Designing a minibinder against the enamine deaminase RidA

The binder covers a proline-rich loop near the N terminus of bacterial RidA and reaches a second loop beside it. It has 88 residues and initially meets this surface with a sheet of strands. All structures and outcomes here are computed, and none has been measured.

Target sequence: MIRRVTSPHVPEPPPERWSNCLVSDGIAYVSGMTARGTDPAQLAKMDEYEQAKLIFNKIKGMVEAAGGAMADVVKVTIYVTNIKNNTKVWKARAEFFTGDFPASTLVEVSALAAPEILVEIEAIAHIGKGKR

Starting binder: GELKNNLETNDSDFDVSATLSDDGSITNVKVTATLKATGEKAKVKGMDWMLFDDPDERWLTVSFQAEYKDADGKDTKTNVNAWKKLPR

Co-folded model of the target and the binder:
């Protein structure tokens, strides 16, 4: 059965929008996360490194709530509004993975949900399959 | 000013309310979770919140861990999600 997973550190959307995480057959599908959070004014001051770091912490919390660990993440897809700053996102990513990093896509899009949102990252994890 | 709101929730065991300030920005969000069966308040841990914008409305959403004693007196922790449509 498909299981919805929530974390107290990652607010859920209102009804009839999306789920932040679903697990099916031991595979966690984590919705695109952004740095949007408790202090919206803080977001406007954050660059791509700071936003990606916060986002990877959200993904980490969600994968752990699903019963896994970041080592279980096999794929990330990274959306940025300015491709010239991709190395800032890579810097943040390097702080969350060791060994063989997940398969990765990084692309530029014309916009995300608000102008101050510079980065969005979705992830897929195979719960329990990563090297500990 | 500070406002008190009753929130909808995915957890039927609780009445959830929140206080907040709205002076063009939402601040000072605090939640209370009350067990329907006993009227007792759960301990709220790890609360975070977010404002979701739609074209004609905005939504407050909150997430937290509730700590409480269940009907058998057992210490229990559960994750609670709650939400409220706010006026623009």
């Amino acid at each position: 059965m498909i299981r919805r997973v929530t974390s107290p550190h990652v607010p859920e959307p209102p009804p009839e929008r999306w789920s932040n995480c679903l697990v099916s057959d031991g595979i966690a599908y984590v919705s695109g996360m952004t740095a949007r959070g408790t202090d919206p004014a803080q977001l406007a001051k954050m660059d791509e490194y700071e936003q990606a770091k916060l986002i990877f912490n959200k993904i980490k919390g969600m994968v752990e709530a699903a019963g896994g660990a970041m080592a279980d993440v096999v794929k990330v897809t990274i959306y940025v509004t300015n491709i010239k700053n991709n190395t800032k996102v890579w810097k943040a990513r390097a702080e969350f993975f060791t060994g063989d990093f997940p398969a990765s896509t990084l692309v530029e899009v014309s916009a995300l949900a608000a102008p101050e949102i510079l980065v969005e990252i979705e992830a897929i994890a195979h719960i329990g399959k990563g090297k500990r | 000013g500070e406002l008190k709101n009753n929130l909808e929730t995915n957890d039927s065991d609780f009445d959830v309310s929140a206080t907040l300030s709205d002076d063009g920005s939402i601040t000072n969000v605090k939640v209370t979770a009350t067990l329907k069966a006993t009227g007792e308040k759960a301990k709220v841990k790890g609360m975070d919140w977010m404002l979701f914008d739609d074209p004609d409305e905005r939504w407050l959403t909150v997430s937290f861990q509730a700590e409480y004693k269940d009907a058998d007196g057992k210490d229990t922790k559960t994750n609670v999600n709650a939400w409220k449509k706010l006026p623009r």

Every substitution is in the binder, and each round is made on, and compared with, the best design so far.

Round 1. Problem: Binder Phe52, on strand 5, rests against the target's Glu12, Pro13, Pro14 and Trp18, while Trp83, on strand 7, meets Pro15. Is predicted binding gained or reduced with F52Y+W83I? Solution: Reduced. No reliable complex emerges. Aromatic rings stack well on proline, so losing Trp83 may hurt, as may the added hydroxyl at 52.

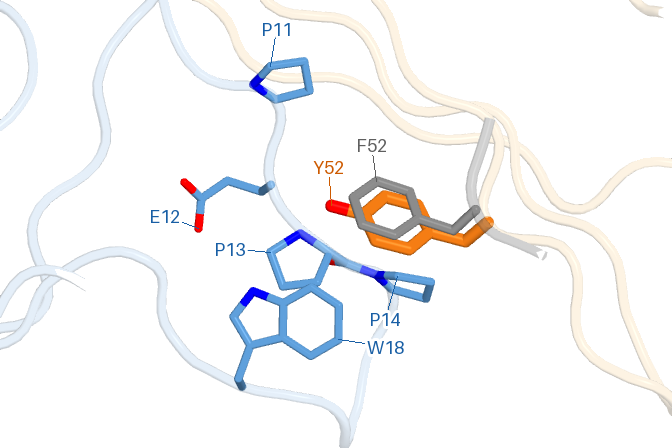
F52Y near target Glu12, Pro13, Pro14 and Trp18, with the old side chain gray, the new one orange and target residues blue. Here and below, any dashes link polar atoms that lie close in one sampled model; a bond that most other predictions lack is treated as absent in the text.

Round 2. Problem: Binder Asp48 touches target Pro11, Asp54 forms a salt bridge with Arg17, and Ser63 touches Pro8. What verdict would you give D48G+D54S+S63Y? Solution: Unfavourable; predicted binding goes down. The binder's placement becomes uncertain. A lost charge pair, a loosened strand or crowding at Pro8 could each be responsible.

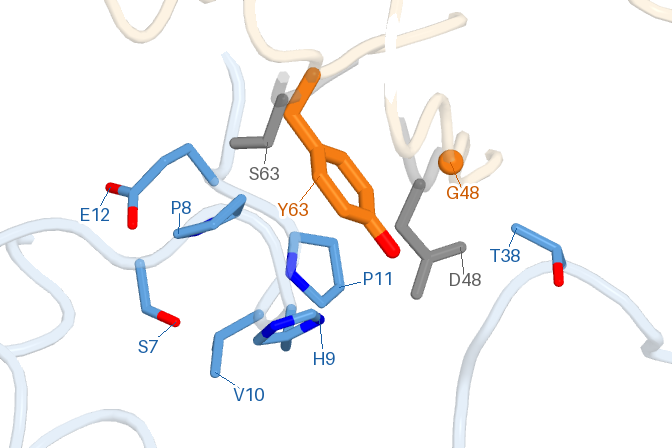
S63Y and D48G beside the target stretch from Ser7 to Glu12.

Round 3. Problem: Binder Phe52 lies against the target's Pro13, Pro14 and Trp18. How would modelled binding shift with F52Q? Solution: It would likely weaken. Again there is no dependable pose. Flexible, polar glutamine is probably a poor substitute for a flat nonpolar face among these rings.

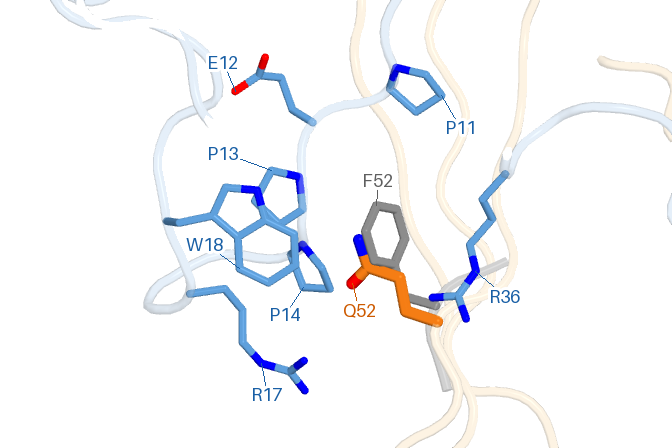
F52Q near target Pro13, Pro14, Trp18 and Arg36.

Round 4. Problem: On strand 5, binder Asp48 meets target Pro11 and Phe52 covers the patch around Trp18. Is D48S+F52W predicted to be a help, a hindrance or neither? Solution: A large help, and both are carried forward. Ser48 hydrogen-bonds to the backbone of target Pro8 and Val10 and touches His9 and Pro11. Trp52 keeps phenylalanine's partners, and binder Ser63 gains a hydrogen bond to the Glu12 backbone. Small serine probably lets the strand approach while tryptophan offers a broader face, but their shares cannot be separated.

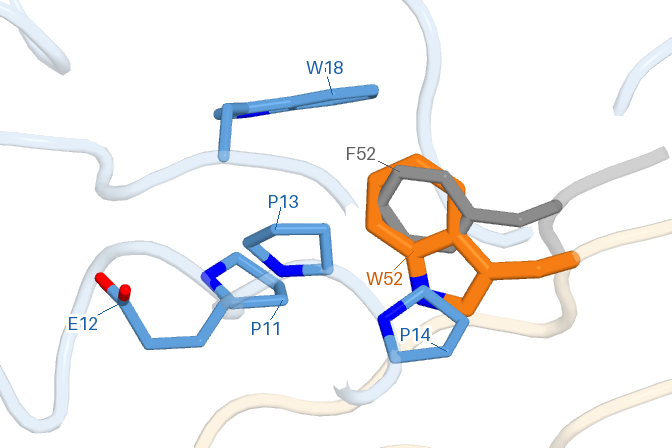
F52W against target Glu12, Pro13, Pro14 and Trp18.

Round 5. Problem: Binder Pro55 sits in a loop with no lasting target contact, Gln65 touches target Pro8, and Asn79 hydrogen-bonds to the Thr6 backbone. Is P55D+Q65E+N79T a predicted gain, loss or wash? Solution: A wash, so it is not kept. Glu65 still touches Pro8, and Thr79 lies against Thr6, Ser7 and Pro8. The new packing may just offset the hydrogen bonds lost at binder positions 79 and 63.

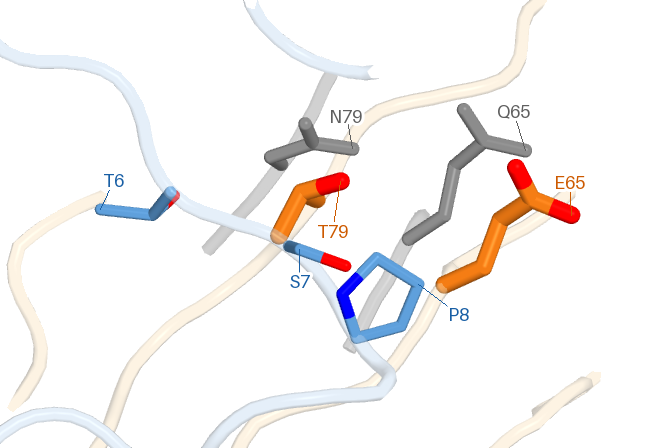
N79T and Q65E near target Thr6, Ser7 and Pro8.

Round 6. Problem: Binder Met47, in a loop, and Phe64, on strand 6, only graze target Pro8. Does predicted binding drop with M47I+F64Y? Solution: Yes, it drops. Both replacements still graze Pro8, so the contacts do not explain the loss.

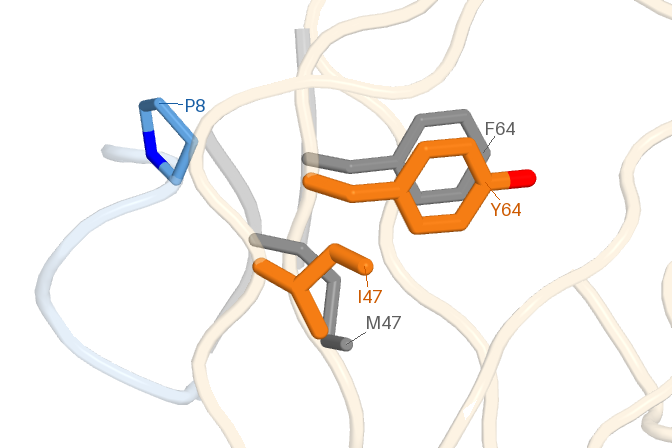
F64Y and M47I near target Pro8.

Round 7. Problem: Binder Lys45 brushes target Pro8, Ser48 bonds to the Pro8 and Val10 backbone, and Asn81 hydrogen-bonds to Thr6. Is predicted binding gained or reduced with K45Y+S48E+N81S? Solution: Greatly reduced. Tyr45 stays marginal, Glu48 still touches His9 and Pro11 but loses the hydrogen bonds, and Ser81 hardly reaches Thr6 or Glu12. Glutamate may be too long to sit close, and serine at 81 too short.

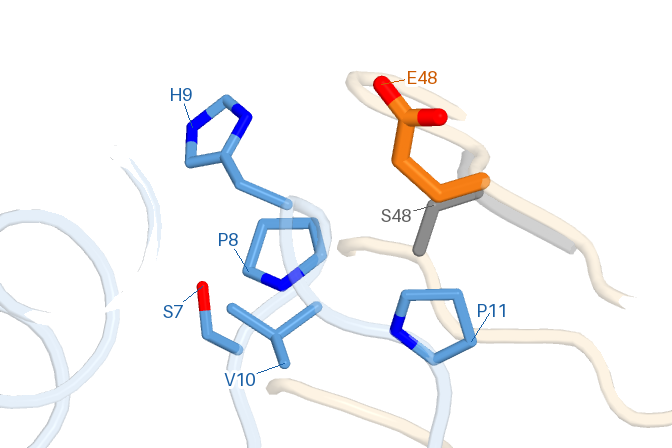
S48E beside target Pro8, His9, Val10 and Pro11.

Round 8. Problem: Binder Met50 spans target Pro11 and Arg36, and Asn81 contacts Thr6 and Glu12. What verdict would you give M50V+N81F? Solution: Unfavourable; computed binding goes down. Val50 keeps only Pro11, while Phe81 meets Arg4 and Glu12 but cannot hydrogen-bond to Thr6. Lost reach and lost polarity are both plausible causes.

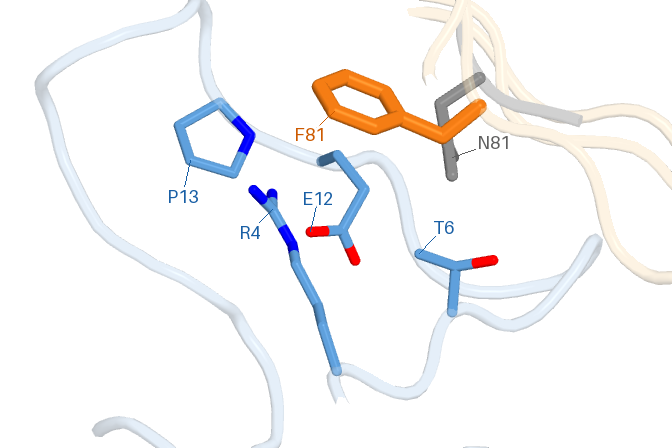
N81F among target Arg4, Thr6, Glu12 and Pro13.

Round 9. Problem: Binder Asn10 is a loop residue with no stable target partner. How would modelled binding shift with N10D? Solution: It would probably strengthen, and the substitution is kept. Asp10 forms a salt bridge with target Arg4. Adding charge at nearly constant size apparently outweighs the loss of binder Ser63's hydrogen bond to Glu12.

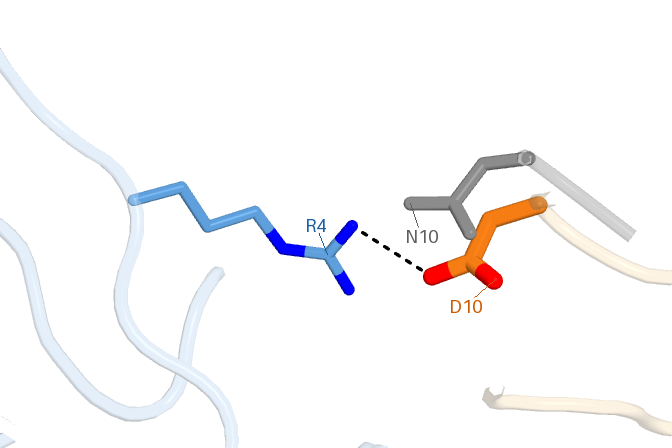
N10D beside target Arg4.

Round 10. Problem: Binder Gly46, in a loop, skims target Pro8 and His9, Gln65 skims Pro8, and Pro55 has no regular partner. Is G46I+P55D+Q65E predicted to be a help, a hindrance or neither? Solution: A large hindrance. None of the new residues holds a contact. The Asp10–Arg4 bridge disappears, as does Ser48's main-chain hydrogen bond with Pro8, suggesting that the binder has shifted.

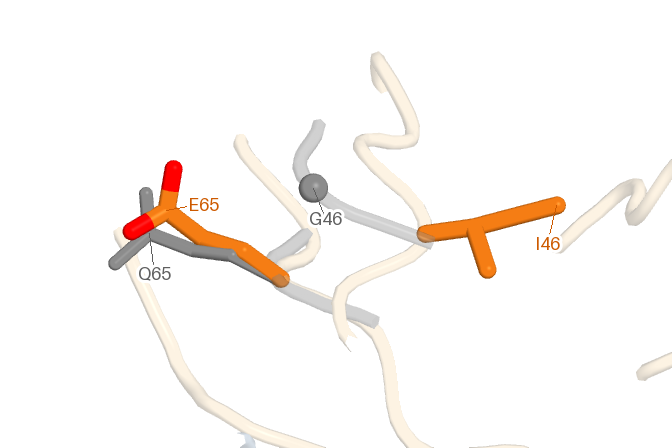
G46I and Q65E, with the old binder overlaid on the new pose and no target residue near enough to draw.

Round 11. Problem: Binder Asp15, on strand 2, makes no lasting target contact, and Gly46 skims target Pro8 and His9. Is D15S+G46I a predicted gain, loss or wash? Solution: A large loss. Neither new residue engages the target, and binder Asp10 and Ser48 lose the same contacts as in round 10. The shared isoleucine is the likely cause.

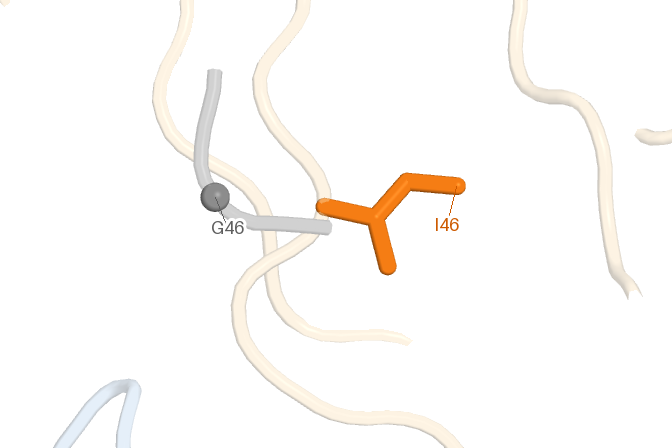
G46I, with the old binder overlaid on the new pose and no target residue in drawing range.

Round 12. Problem: Binder Asp23 is a loop residue without a target partner, Gln65 brushes target Pro8, and Asn79 bonds to the Thr6 backbone. Does predicted binding drop with D23S+Q65E+N79T? Solution: No, it climbs, and all three are kept. Thr79 lies along Thr6, Ser7 and Pro8, and binder Thr61 gains packing against Glu12. Glu65 stays peripheral and Ser23 has no partner. Since Q65E+N79T was part of a neutral set in round 5, the difference could lie in Ser23, the retained Pro55 or the newer Asp10.

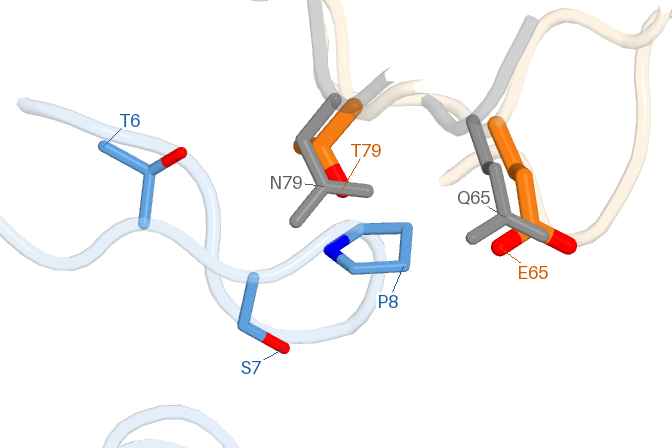
N79T and Q65E alongside target Thr6, Ser7 and Pro8.

Round 13. Problem: Binder Trp49 meets target Thr38, Trp52 covers Pro13, Pro14, Trp18 and Arg36, and Trp83 meets Pro15. Is predicted binding gained or reduced with W49Y+W52L+W83Y? Solution: Greatly reduced. Tyr49 only grazes Pro11 and Gly37, and Leu52 keeps just Pro14. Tyr83 touches Pro14 and Pro15 and hydrogen-bonds to Arg4, but binder Leu51 and Asp54 let go of the second loop. The smaller side chains probably leave too much surface uncovered.

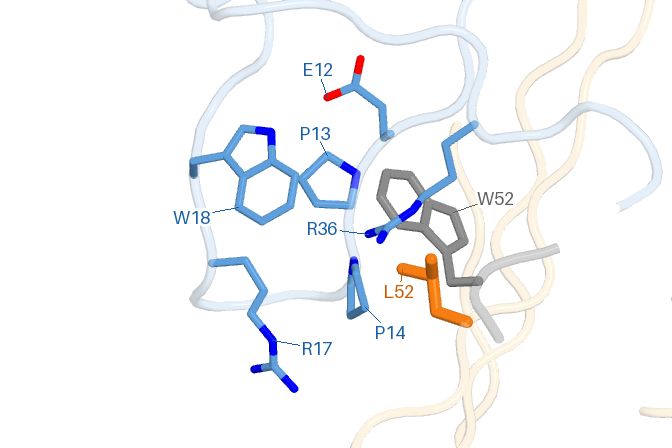
W52L near target Pro13, Pro14, Trp18 and Arg36.

Round 14. Problem: Binder Met50 touches target Pro11, Arg36 and Gly37. Leu51 pairs its backbone with Gly37 and touches Pro40, and Asp54 now forms its salt bridge with Arg36. What verdict would you give M50V+L51I+D54A? Solution: Unfavourable; predicted binding goes down. Val50 loses Gly37, while Ile51 and Ala54 hold no contact. Branching near the backbone and the missing charge may together loosen the grip on this loop.

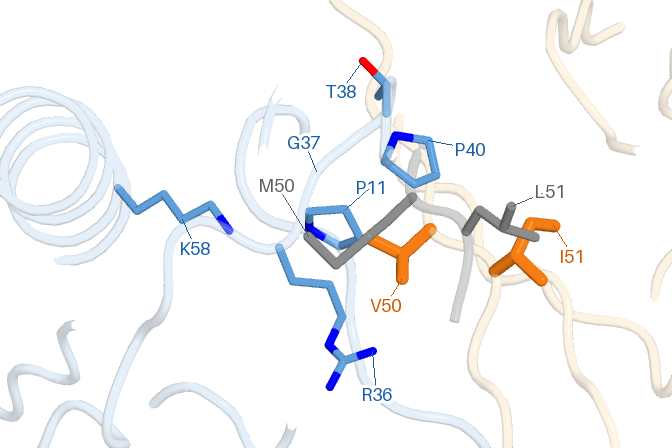
M50V and L51I near target Pro11, Arg36, Gly37 and Pro40.

Round 15. Problem: Of two binder loop glycines, Gly24 has no target partner and Gly46 skims target Pro8 and His9. How would modelled binding shift with G24S+G46I? Solution: It would likely weaken sharply. Neither replacement engages the target. Binder Asp10 loses Arg4, and Leu51 loses Gly37 and Pro40, which again suggests a displaced binder.

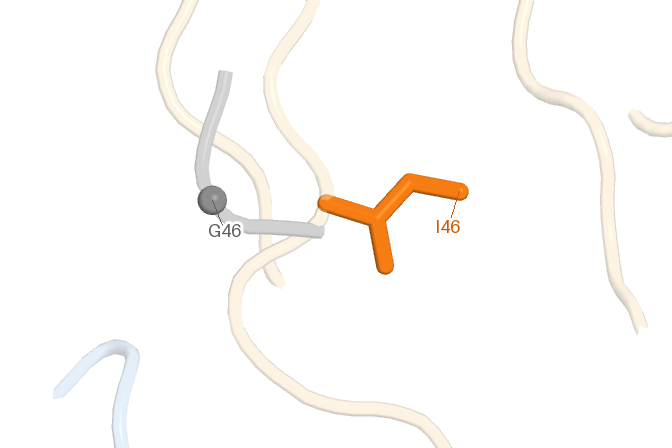
G46I, with the earlier binder superposed on the new pose and no target residue close enough to show.

Round 16. Problem: Binder Asn28, in a loop, has no lasting contact, while Gly46 lies near target Pro8 and His9. Is N28K+G46I predicted to be a help, a hindrance or neither? Solution: A large hindrance. Lys28 finds no partner, and binder Asp10 and Leu51 come loose as before, pointing once more to Ile46.

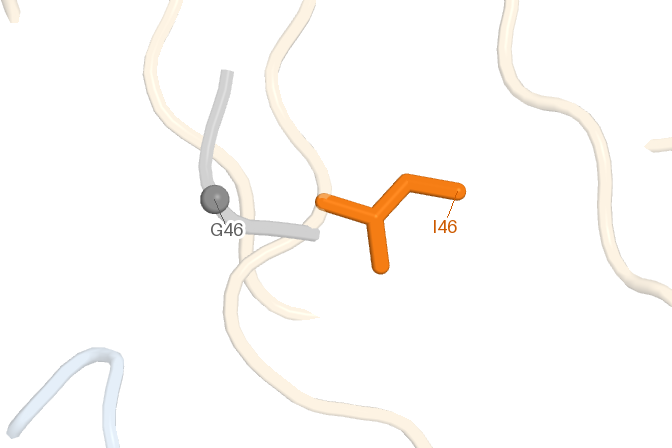
G46I, with the old binder laid over the new pose and no target residue near enough to appear.

Round 17. Problem: Binder Gly46 makes only glancing contact with target Pro8 and His9. Is G46I alone a predicted gain, loss or wash? Solution: A large loss, so this substitution suffices to do the damage. Binder Met47 settles against Pro8 and Trp52 bonds to the Glu12 backbone, but Asp10 loses Arg4, Ser48 loses His9, and Leu51 loses its bond to Gly37. The loop probably needs glycine's small size or backbone freedom.

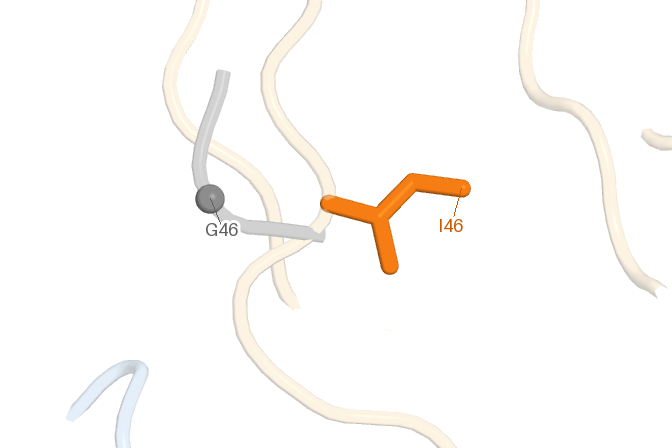
G46I, with the previous binder overlaid on the new pose and no target residue within drawing distance.

The best design overall comes from round 12 and carries N10D+D23S+D48S+F52W+Q65E+N79T. It is predicted to bind far better than the start, with a confidently modelled interface.

Final binder: GELKNNLETDDSDFDVSATLSDSGSITNVKVTATLKATGEKAKVKGMSWMLWDDPDERWLTVSFEAEYKDADGKDTKTTVNAWKKLPR

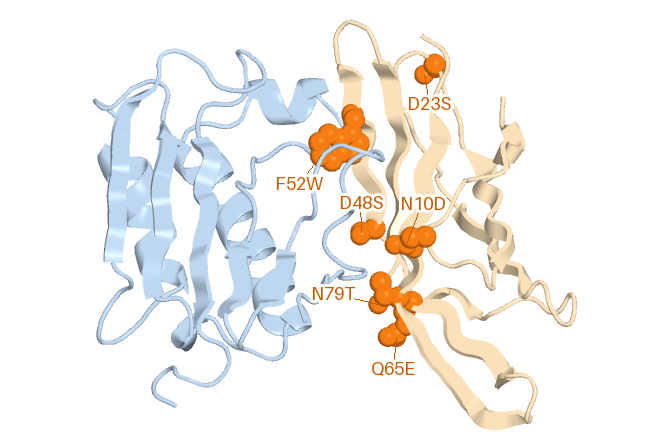
The final complex, with the target pale blue, the binder pale orange and side chains that differ from the start as orange spheres.

The predictions favour a binder that covers the target's Pro13, Pro14, Pro15 and Trp18 with broad rings, using tryptophans at 52, 59 and 83. Small polar Ser48 and Thr61 bond to the loop's exposed backbone, while Thr79 and Asn81 meet target Thr6. Trp49, Met50 and Leu51 hold the second loop, and acidic residues at 10, 54 and 57 pair with target Arg4, Arg36 and Arg17.

The predictions most clearly disfavour isoleucine in place of Gly46 and glutamine at 52. On weaker evidence, from combined substitutions, they also disfavour glutamate at 48, leucine at 52, valine at 50 and giving up Asn81's hydrogen bond.